Substitutions in a minibinder for a sigma-70 region 2 protein

A lone tryptophan stands out in the mostly helical binding site of this target, an RNA polymerase sigma-70 region 2 domain-containing protein from Planctomycetaceae. All structures and binding outcomes here are computed predictions, and none comes from an assay.

Target sequence: MAVATDRTTEFIILFSRHSQRIYRFIRSLVDNRTDAEEIYQNTCTVLWSKFDTFETGSNFWAWSCQIVRFEVLNYRRRQNLERNIFSNEFYTRVAESAMVTVDELDQQQAALSVCFELLSQRQKEVLEKIYEPDASPNTVAQELKRTPNAIYKTLKRAHDLLFSCIQRRLHSGDLF

Starting binder sequence: MSSSSSRDELLFKILEAIEVAKVIRKIEKAKKNGGSEEEIKKLEEKLKSVFKLFLFVWEARQSQ

The predicted pose of the binder on its target:
Amino acid sequence: MAVATDRTTEFIILFSRHSQRIYRFIRSLVDNRTDAEEIYQNTCTVLWSKFDTFETGSNFWAWSCQIVRFEVLNYRRRQNLERNIFSNEFYTRVAESAMVTVDELDQQQAALSVCFELLSQRQKEVLEKIYEPDASPNTVAQELKRTPNAIYKTLKRAHDLLFSCIQRRLHSGDLF
Amino acid sequence: MSSSSSRDELLFKILEAIEVAKVIRKIEKAKKNGGSEEEIKKLEEKLKSVFKLFLFVWEARQSQ
């Protein structure tokens, strides 16, 4: 038995559901796109690093908004000379040397499309519902007449299967 | 099914979750095994890069 103790699975589901909304909120507070993108990257890192303090079942969106506000203030205080040293071009070069390129991401998504069809019907249903607008693990659990813990277990198994399937199809291993 | 656009958005979110989890688990493993601060810092920069990559791709798709 594992799923209830895997905070990483809980985080990635909550995060991936809200990631675009978090960026839109940052853009509502910050006119400069370059600044907003840097704040977004920093906010996402802080969300993960502080996730141990997030109480399971609480409002992740409200908690995220709280962190965004702090990160906007902190970034403005630190922006002076640091902005001139760490441009977006610098972060782009780091990304290209240390992680999946856009082309590799397209290949992984194509593999994922095939791998998704290999999931059980139950796994597909849970994944489709958890990513619907306004869904939460609690609302999906209610709709499917399961516990929230059972939903997280299904999501973890599905994610593990998809990861393994993608890896086999691309022979990518840890080449990320 | 002919809902490829809705399907592509679902797959994109799933892939984001998978790729973020890969890096987070490497960071957790490195911290548990007493990895150097330099190793952990490199992985944390990689995590930032993953966040940036998915934001970049998502924004590009919104302009289509």

The binder has 64 residues and meets the target with two helices. Each design makes substitutions in the best binder so far, called the parent.

1. How does the starting binder respond to L15Q, A17V, V20I and K22W, all in helix 1? Result: Predicted affinity is much lower, and the binder cannot be placed reliably. In the parent, Leu15 lies against target Leu105, Gln108, Gln109 and Leu112, Ala17 and Val20 sit by target Ile12, and Lys22 meets target Phe163. A polar amide at 15 or crowding near Ile12 could be responsible, but the effects cannot be separated.

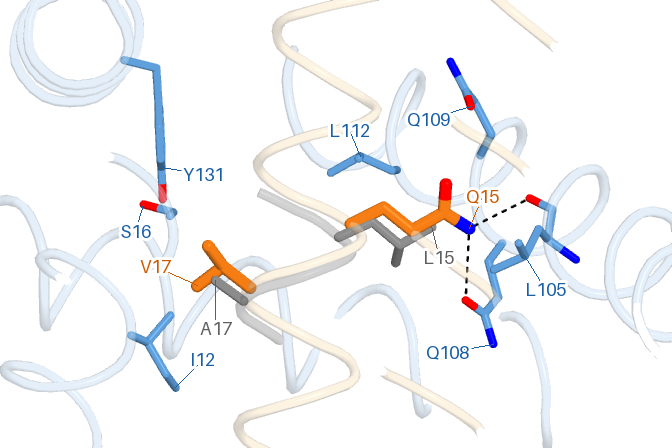
L15Q and A17V, with old side chains in gray, new ones in orange and target residues, including Ile12, Leu105 and Leu112, in blue. The close-ups each come from a single predicted structure, whose polar contacts are dashed; the text counts only contacts that most of the models share.

2. What follows from S4E in helix 1 with F51E, K52L and E59K in helix 2? Result: The calculation strongly disfavors this design and finds no dependable pose. Parent Ser4 makes no lasting contact, and Lys52 touches target Gln41. Likelier causes are the charge replacing Phe51, which rests on target Phe15 and Cys44, and the charge reversal at Glu59, which pairs with target Arg33.

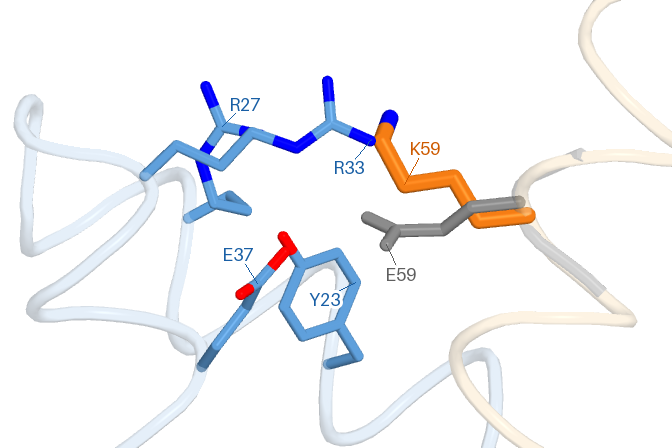
E59K laid onto the parent's pose, with target Tyr23, Arg27, Arg33 and Glu37.

3. What do A17I and K31W do in helix 1? Result: They are expected to hurt greatly, leaving the binding geometry uncertain. Parent Lys31 has no steady partner on the target, so suspicion falls on position 17, where a branched isoleucine may not fit the space alanine occupies against target Ile12.

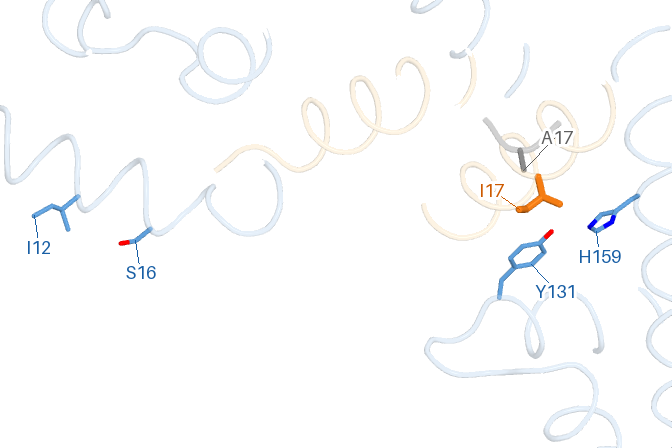
A17I with target Ile12, Ser16, Tyr131 and His159.

4. How does F51W alone, in helix 2, compare with the parent? Result: It is predicted to destabilize the complex. Tryptophan keeps the contacts with target Phe15 and Cys44 and adds Thr45, but binder Glu16 loses target Phe15 and binder Leu53 loses target Val102. The larger ring may shift its surroundings enough to outweigh the added contact.

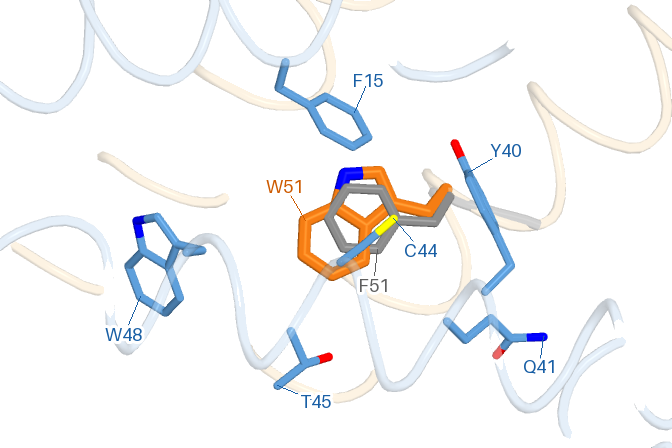
F51W with target Phe15, Cys44, Thr45 and Trp48.

5. What is the effect of A21V and K26H in helix 1? Result: Predicted affinity falls sharply, and no trustworthy arrangement emerges. Parent Ala21 sits against target Ile12, while Lys26 makes no regular contact. Valine's extra methyl groups probably crowd Ile12, although A21V is not tested alone.

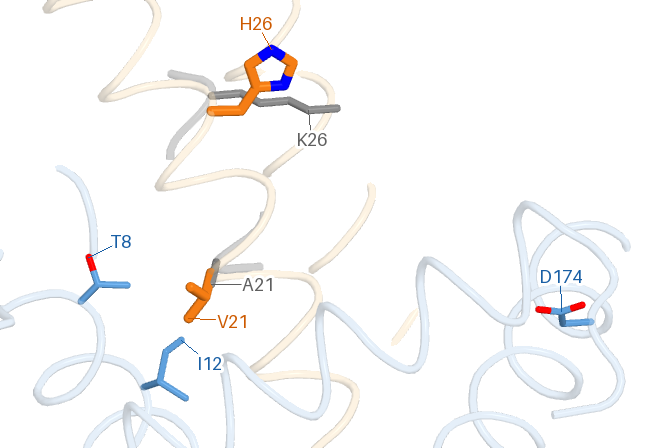
A21V and K26H with target Thr8, Ile12 and Asp174.

6. What happens with E59Q in helix 2? Result: The calculation disfavors it. Glutamine still lies against target Tyr23 and hydrogen-bonds to it, but the salt bridge to target Arg33 disappears. Elsewhere, binder Phe56 gains target Met99 and binder Leu53 loses target Val102. The salt bridge appears to be worth more than relief from the nearby negative charge of target Glu37.

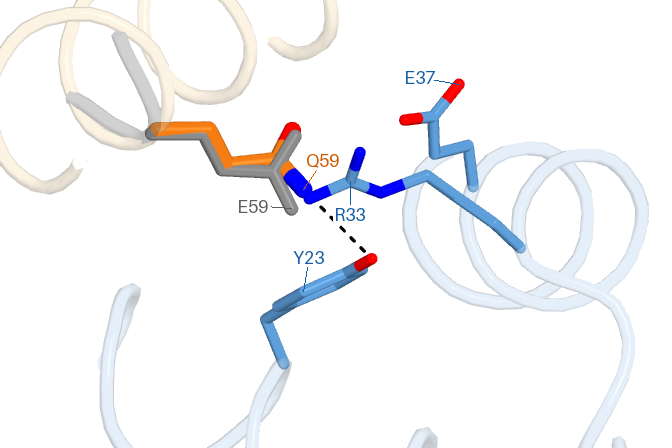
E59Q with target Tyr23, Arg33 and Glu37.

7. How do L15K and F51L, one in each helix, fare? Result: The pair is predicted to destabilize the complex severely, and the new contacts cannot be read with confidence. Lysine brings a charge to the position facing target Leu105 and Leu112, while leucine removes the aromatic ring beside target Phe15. Either could weaken hydrophobic packing.

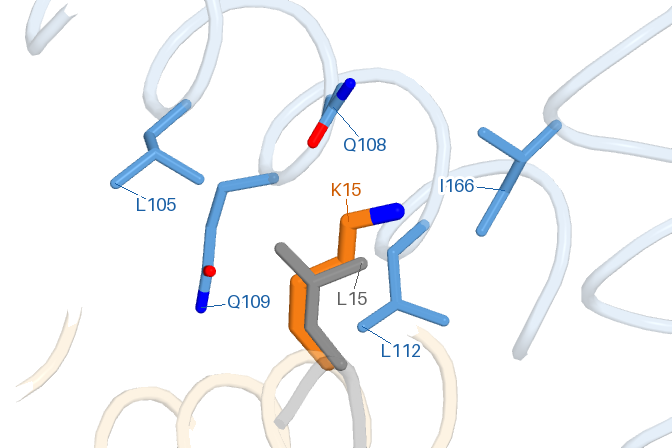
L15K with target Leu105, Gln108, Gln109 and Leu112.

8. What comes of A17Y, V20R and K22A in helix 1 with F56M in helix 2? Result: Predicted affinity is far lower. Binder Tyr17 meets target His159 instead of Ile12, Arg20 finds no steady partner, and Ala22 only grazes target Phe163. Binder position 56 trades target Val102 for Val94 and Ala95. Binder Glu16 also loses target Phe15 and Ser19, and binder Ala21 loses target Ile12, suggesting that the bulky newcomers displace this stretch of helix 1.

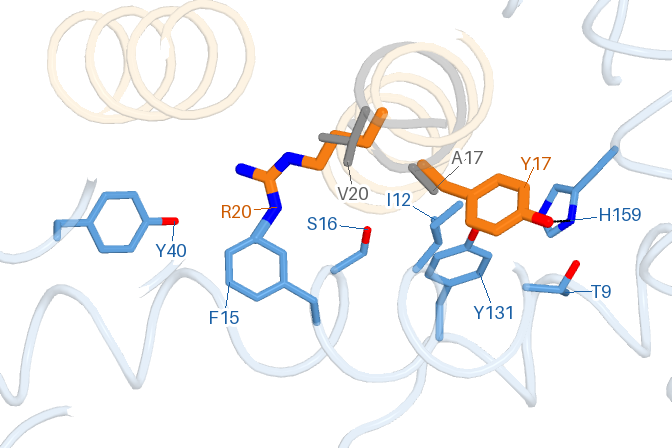
A17Y and V20R with target Ile12, Phe15 and His159.

9. Where do V20S in helix 1 and R61L in helix 2 leave the binder? Result: They are strongly disfavored by the calculation, with no reliable placement. Parent Val20 brushes target Phe11, Ile12 and Phe15, a nonpolar patch that may suit serine poorly. Leucine also cannot make the side-chain hydrogen bond that binder Arg61 offers target Gln109. Either loss could matter.

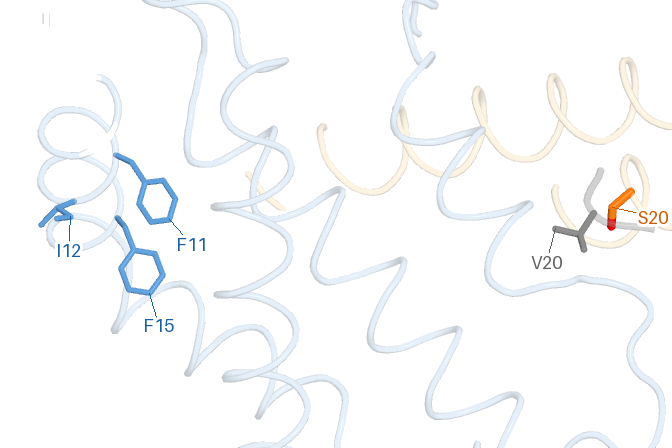
V20S with target Phe11, Ile12 and Phe15.

10. What about L11W, K22V and R25S in helix 1 with L55I in helix 2? Result: Predicted affinity is about the same, so the parent stays. Binder Trp11 retains target Leu112, Ser113 and Phe116, and Val22 retains target Phe163. Binder Ser25 gives up arginine's salt bridge to target Asp6 and hydrogen bond to Thr9, but avoids repulsion from target Lys156. Binder Ile55 exchanges target Glu37 for Gln20, while binder Glu59 gains a salt bridge to target Arg27. Gains and losses may cancel.

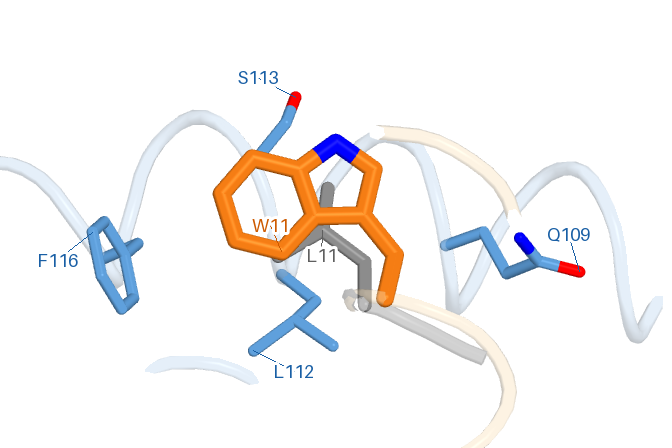
L11W with target Gln109, Leu112, Ser113 and Phe116.

11. How does L10F in helix 1 perform with S49T, F56M and R61S in helix 2? Result: This combination is expected to hurt. Binder Phe10 adds target Leu127 to leucine's contacts, position 49 stays unengaged, and position 56 moves from target Val102 to Ala98. Binder Ser61 lacks the hydrogen bond to target Gln109, and binder Trp58 loses its hydrogen bond to target Gln20 and its contact with Arg24. These helix 2 losses plausibly account for the decline.

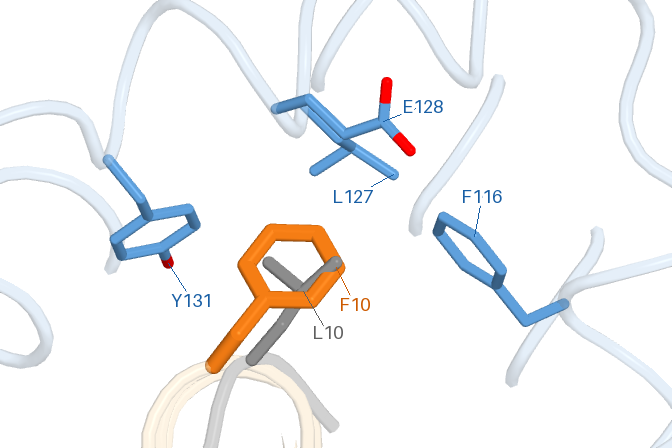
L10F with target Phe116, Leu127, Glu128 and Tyr131.

12. What does K22Y do by itself in helix 1? Result: It is predicted to stabilize the complex, and this design becomes the parent. Like lysine, tyrosine lies against target Phe163, while binder Leu10 and Leu53 lose target Phe116 and Val102, respectively. The contacts alone do not explain the gain, though an aromatic ring may suit Phe163 better than a flexible, charged chain. Any such benefit from tryptophan in design 1 could have been masked by the accompanying substitutions.

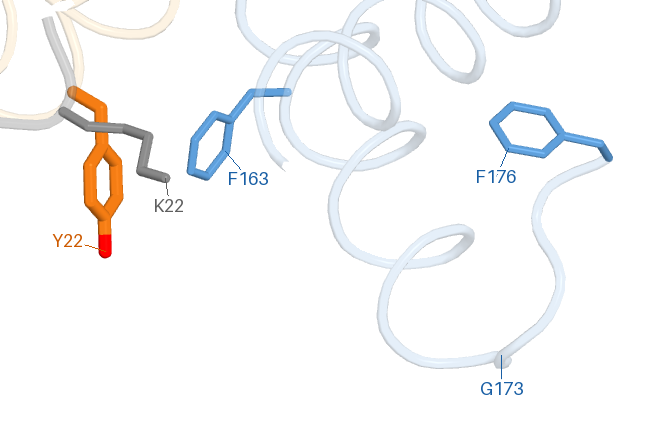
K22Y with target Phe163, Gly173 and Phe176.

13. How does this parent take L11T, K13L and L15I in helix 1 with W58H in helix 2? Result: Predicted affinity drops steeply, and the pose is unresolved. Parent Leu11 and Leu15 cover the target helix from Leu105 to Phe116, where beta-branched replacements may fit poorly and also make the binder less helical. Binder Lys13 hydrogen-bonds to the backbone of target Ser16, and binder Trp58 to target Gln20, so polar links are at risk too.

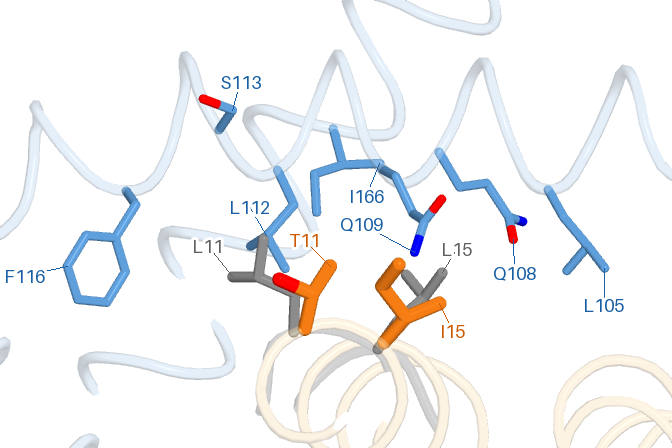
L15I and L11T with target Leu105, Gln109, Leu112 and Phe116.

14. What is the outcome of E19Q and A21G in helix 1? Result: The calculation favors the pair, and both are carried forward. Binder Gln19 hydrogen-bonds to target Gln108, which glutamate scarcely reaches, and Gly21 has only slight contact with target Ile12. Binder Lys48 gains a backbone hydrogen bond to target Gln41. The gain may come from the new bonds or from extra room at Ile12, which would agree with design 5.

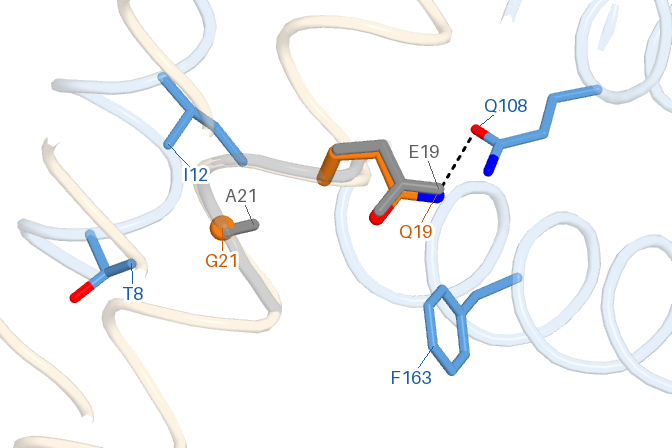
E19Q and A21G with target Thr8, Ile12, Gln108 and Phe163.

15. What do D8N and L10F in helix 1 bring with K48R and F56E in helix 2? Result: Predicted affinity is higher, and all four pass into the parent. Binder Asn8 keeps the backbone hydrogen bond to target Gln109, and Phe10 adds target Phe116 and Leu127. Binder Arg48 holds on to target Gln41 and adds hydrogen bonds to Asn42 and Thr45, as its many donor groups allow. Binder Glu56 loses target Ala98 and sits near the like charge of target Glu37, offering no obvious benefit.

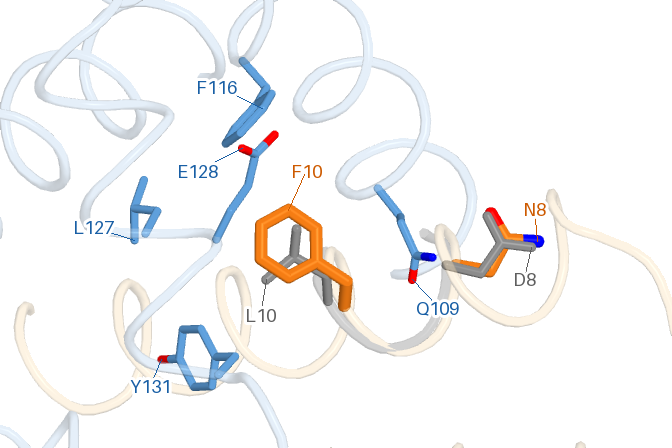
L10F and D8N with target Gln109, Phe116, Leu127 and Tyr131.

16. What happens when F10L returns leucine to helix 1? Result: Predicted affinity is essentially unchanged, and the parent keeps Phe10. Leucine retains target Glu128 and Tyr131 but loses Phe116 and Leu127, while binder Arg7 picks up target Phe116, perhaps compensating. The gain in design 15 therefore probably comes from its other substitutions, with K48R a plausible but unproven source.

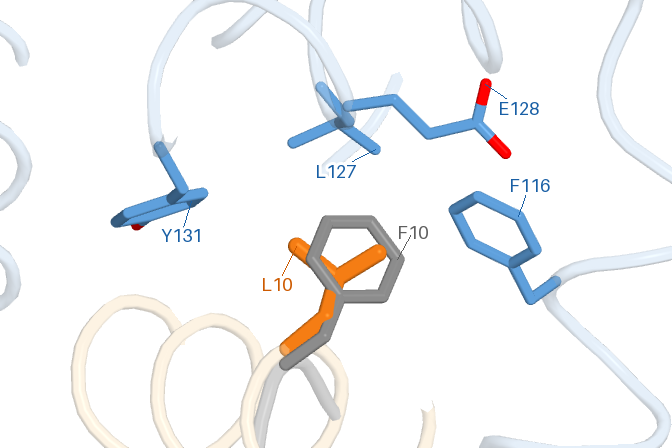
F10L with target Phe116, Leu127, Glu128 and Tyr131.

Design 15 is the best overall, with far higher predicted affinity than the starting binder. It carries D8N, L10F, E19Q, A21G, K22Y, K48R and F56E.

Final binder sequence: MSSSSSRNEFLFKILEAIQVGYVIRKIEKAKKNGGSEEEIKKLEEKLRSVFKLFLEVWEARQSQ

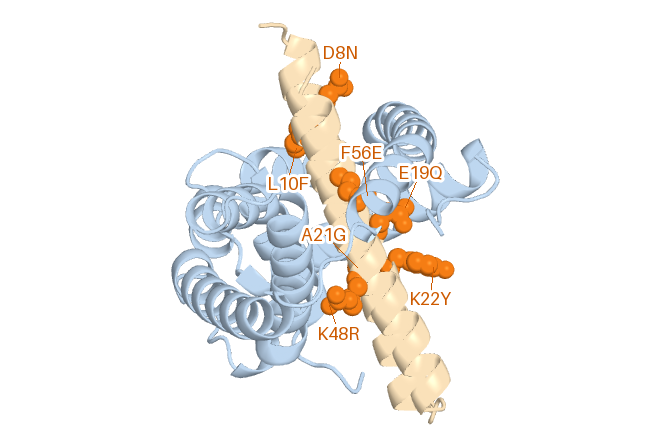
The whole final complex, with the target in pale blue, the binder in pale orange and side chains that differ from the start as orange spheres.

In binder helix 1, the predictions favor a hydrophobic face, with Leu11, Ile14 and Leu15 covering target Leu105, Leu112 and Phe116, and Ile18 and Tyr22 meeting target Phe163. Tyrosine at 22 is the only substitution predicted to help in isolation, while position 10 accepts leucine or phenylalanine. The favored designs keep binder positions 17 and 21 small beside target Ile12. The best also has neutral glutamine at 19, although in the final complex it touches target Leu175 instead of bonding to Gln108.

In binder helix 2, the predictions favor phenylalanine at 51 against target Phe15 and Cys44, and glutamate at 59 opposite target Arg33. They also support, less directly, hydrogen-bond donors at binder Arg48, Trp58 and Arg61. They argue against tryptophan at 51 and loss of the negative charge at 59. Bulk at 17 or 21 and polar side chains at 15 or 20 also look best avoided, though that evidence comes only from combined substitutions.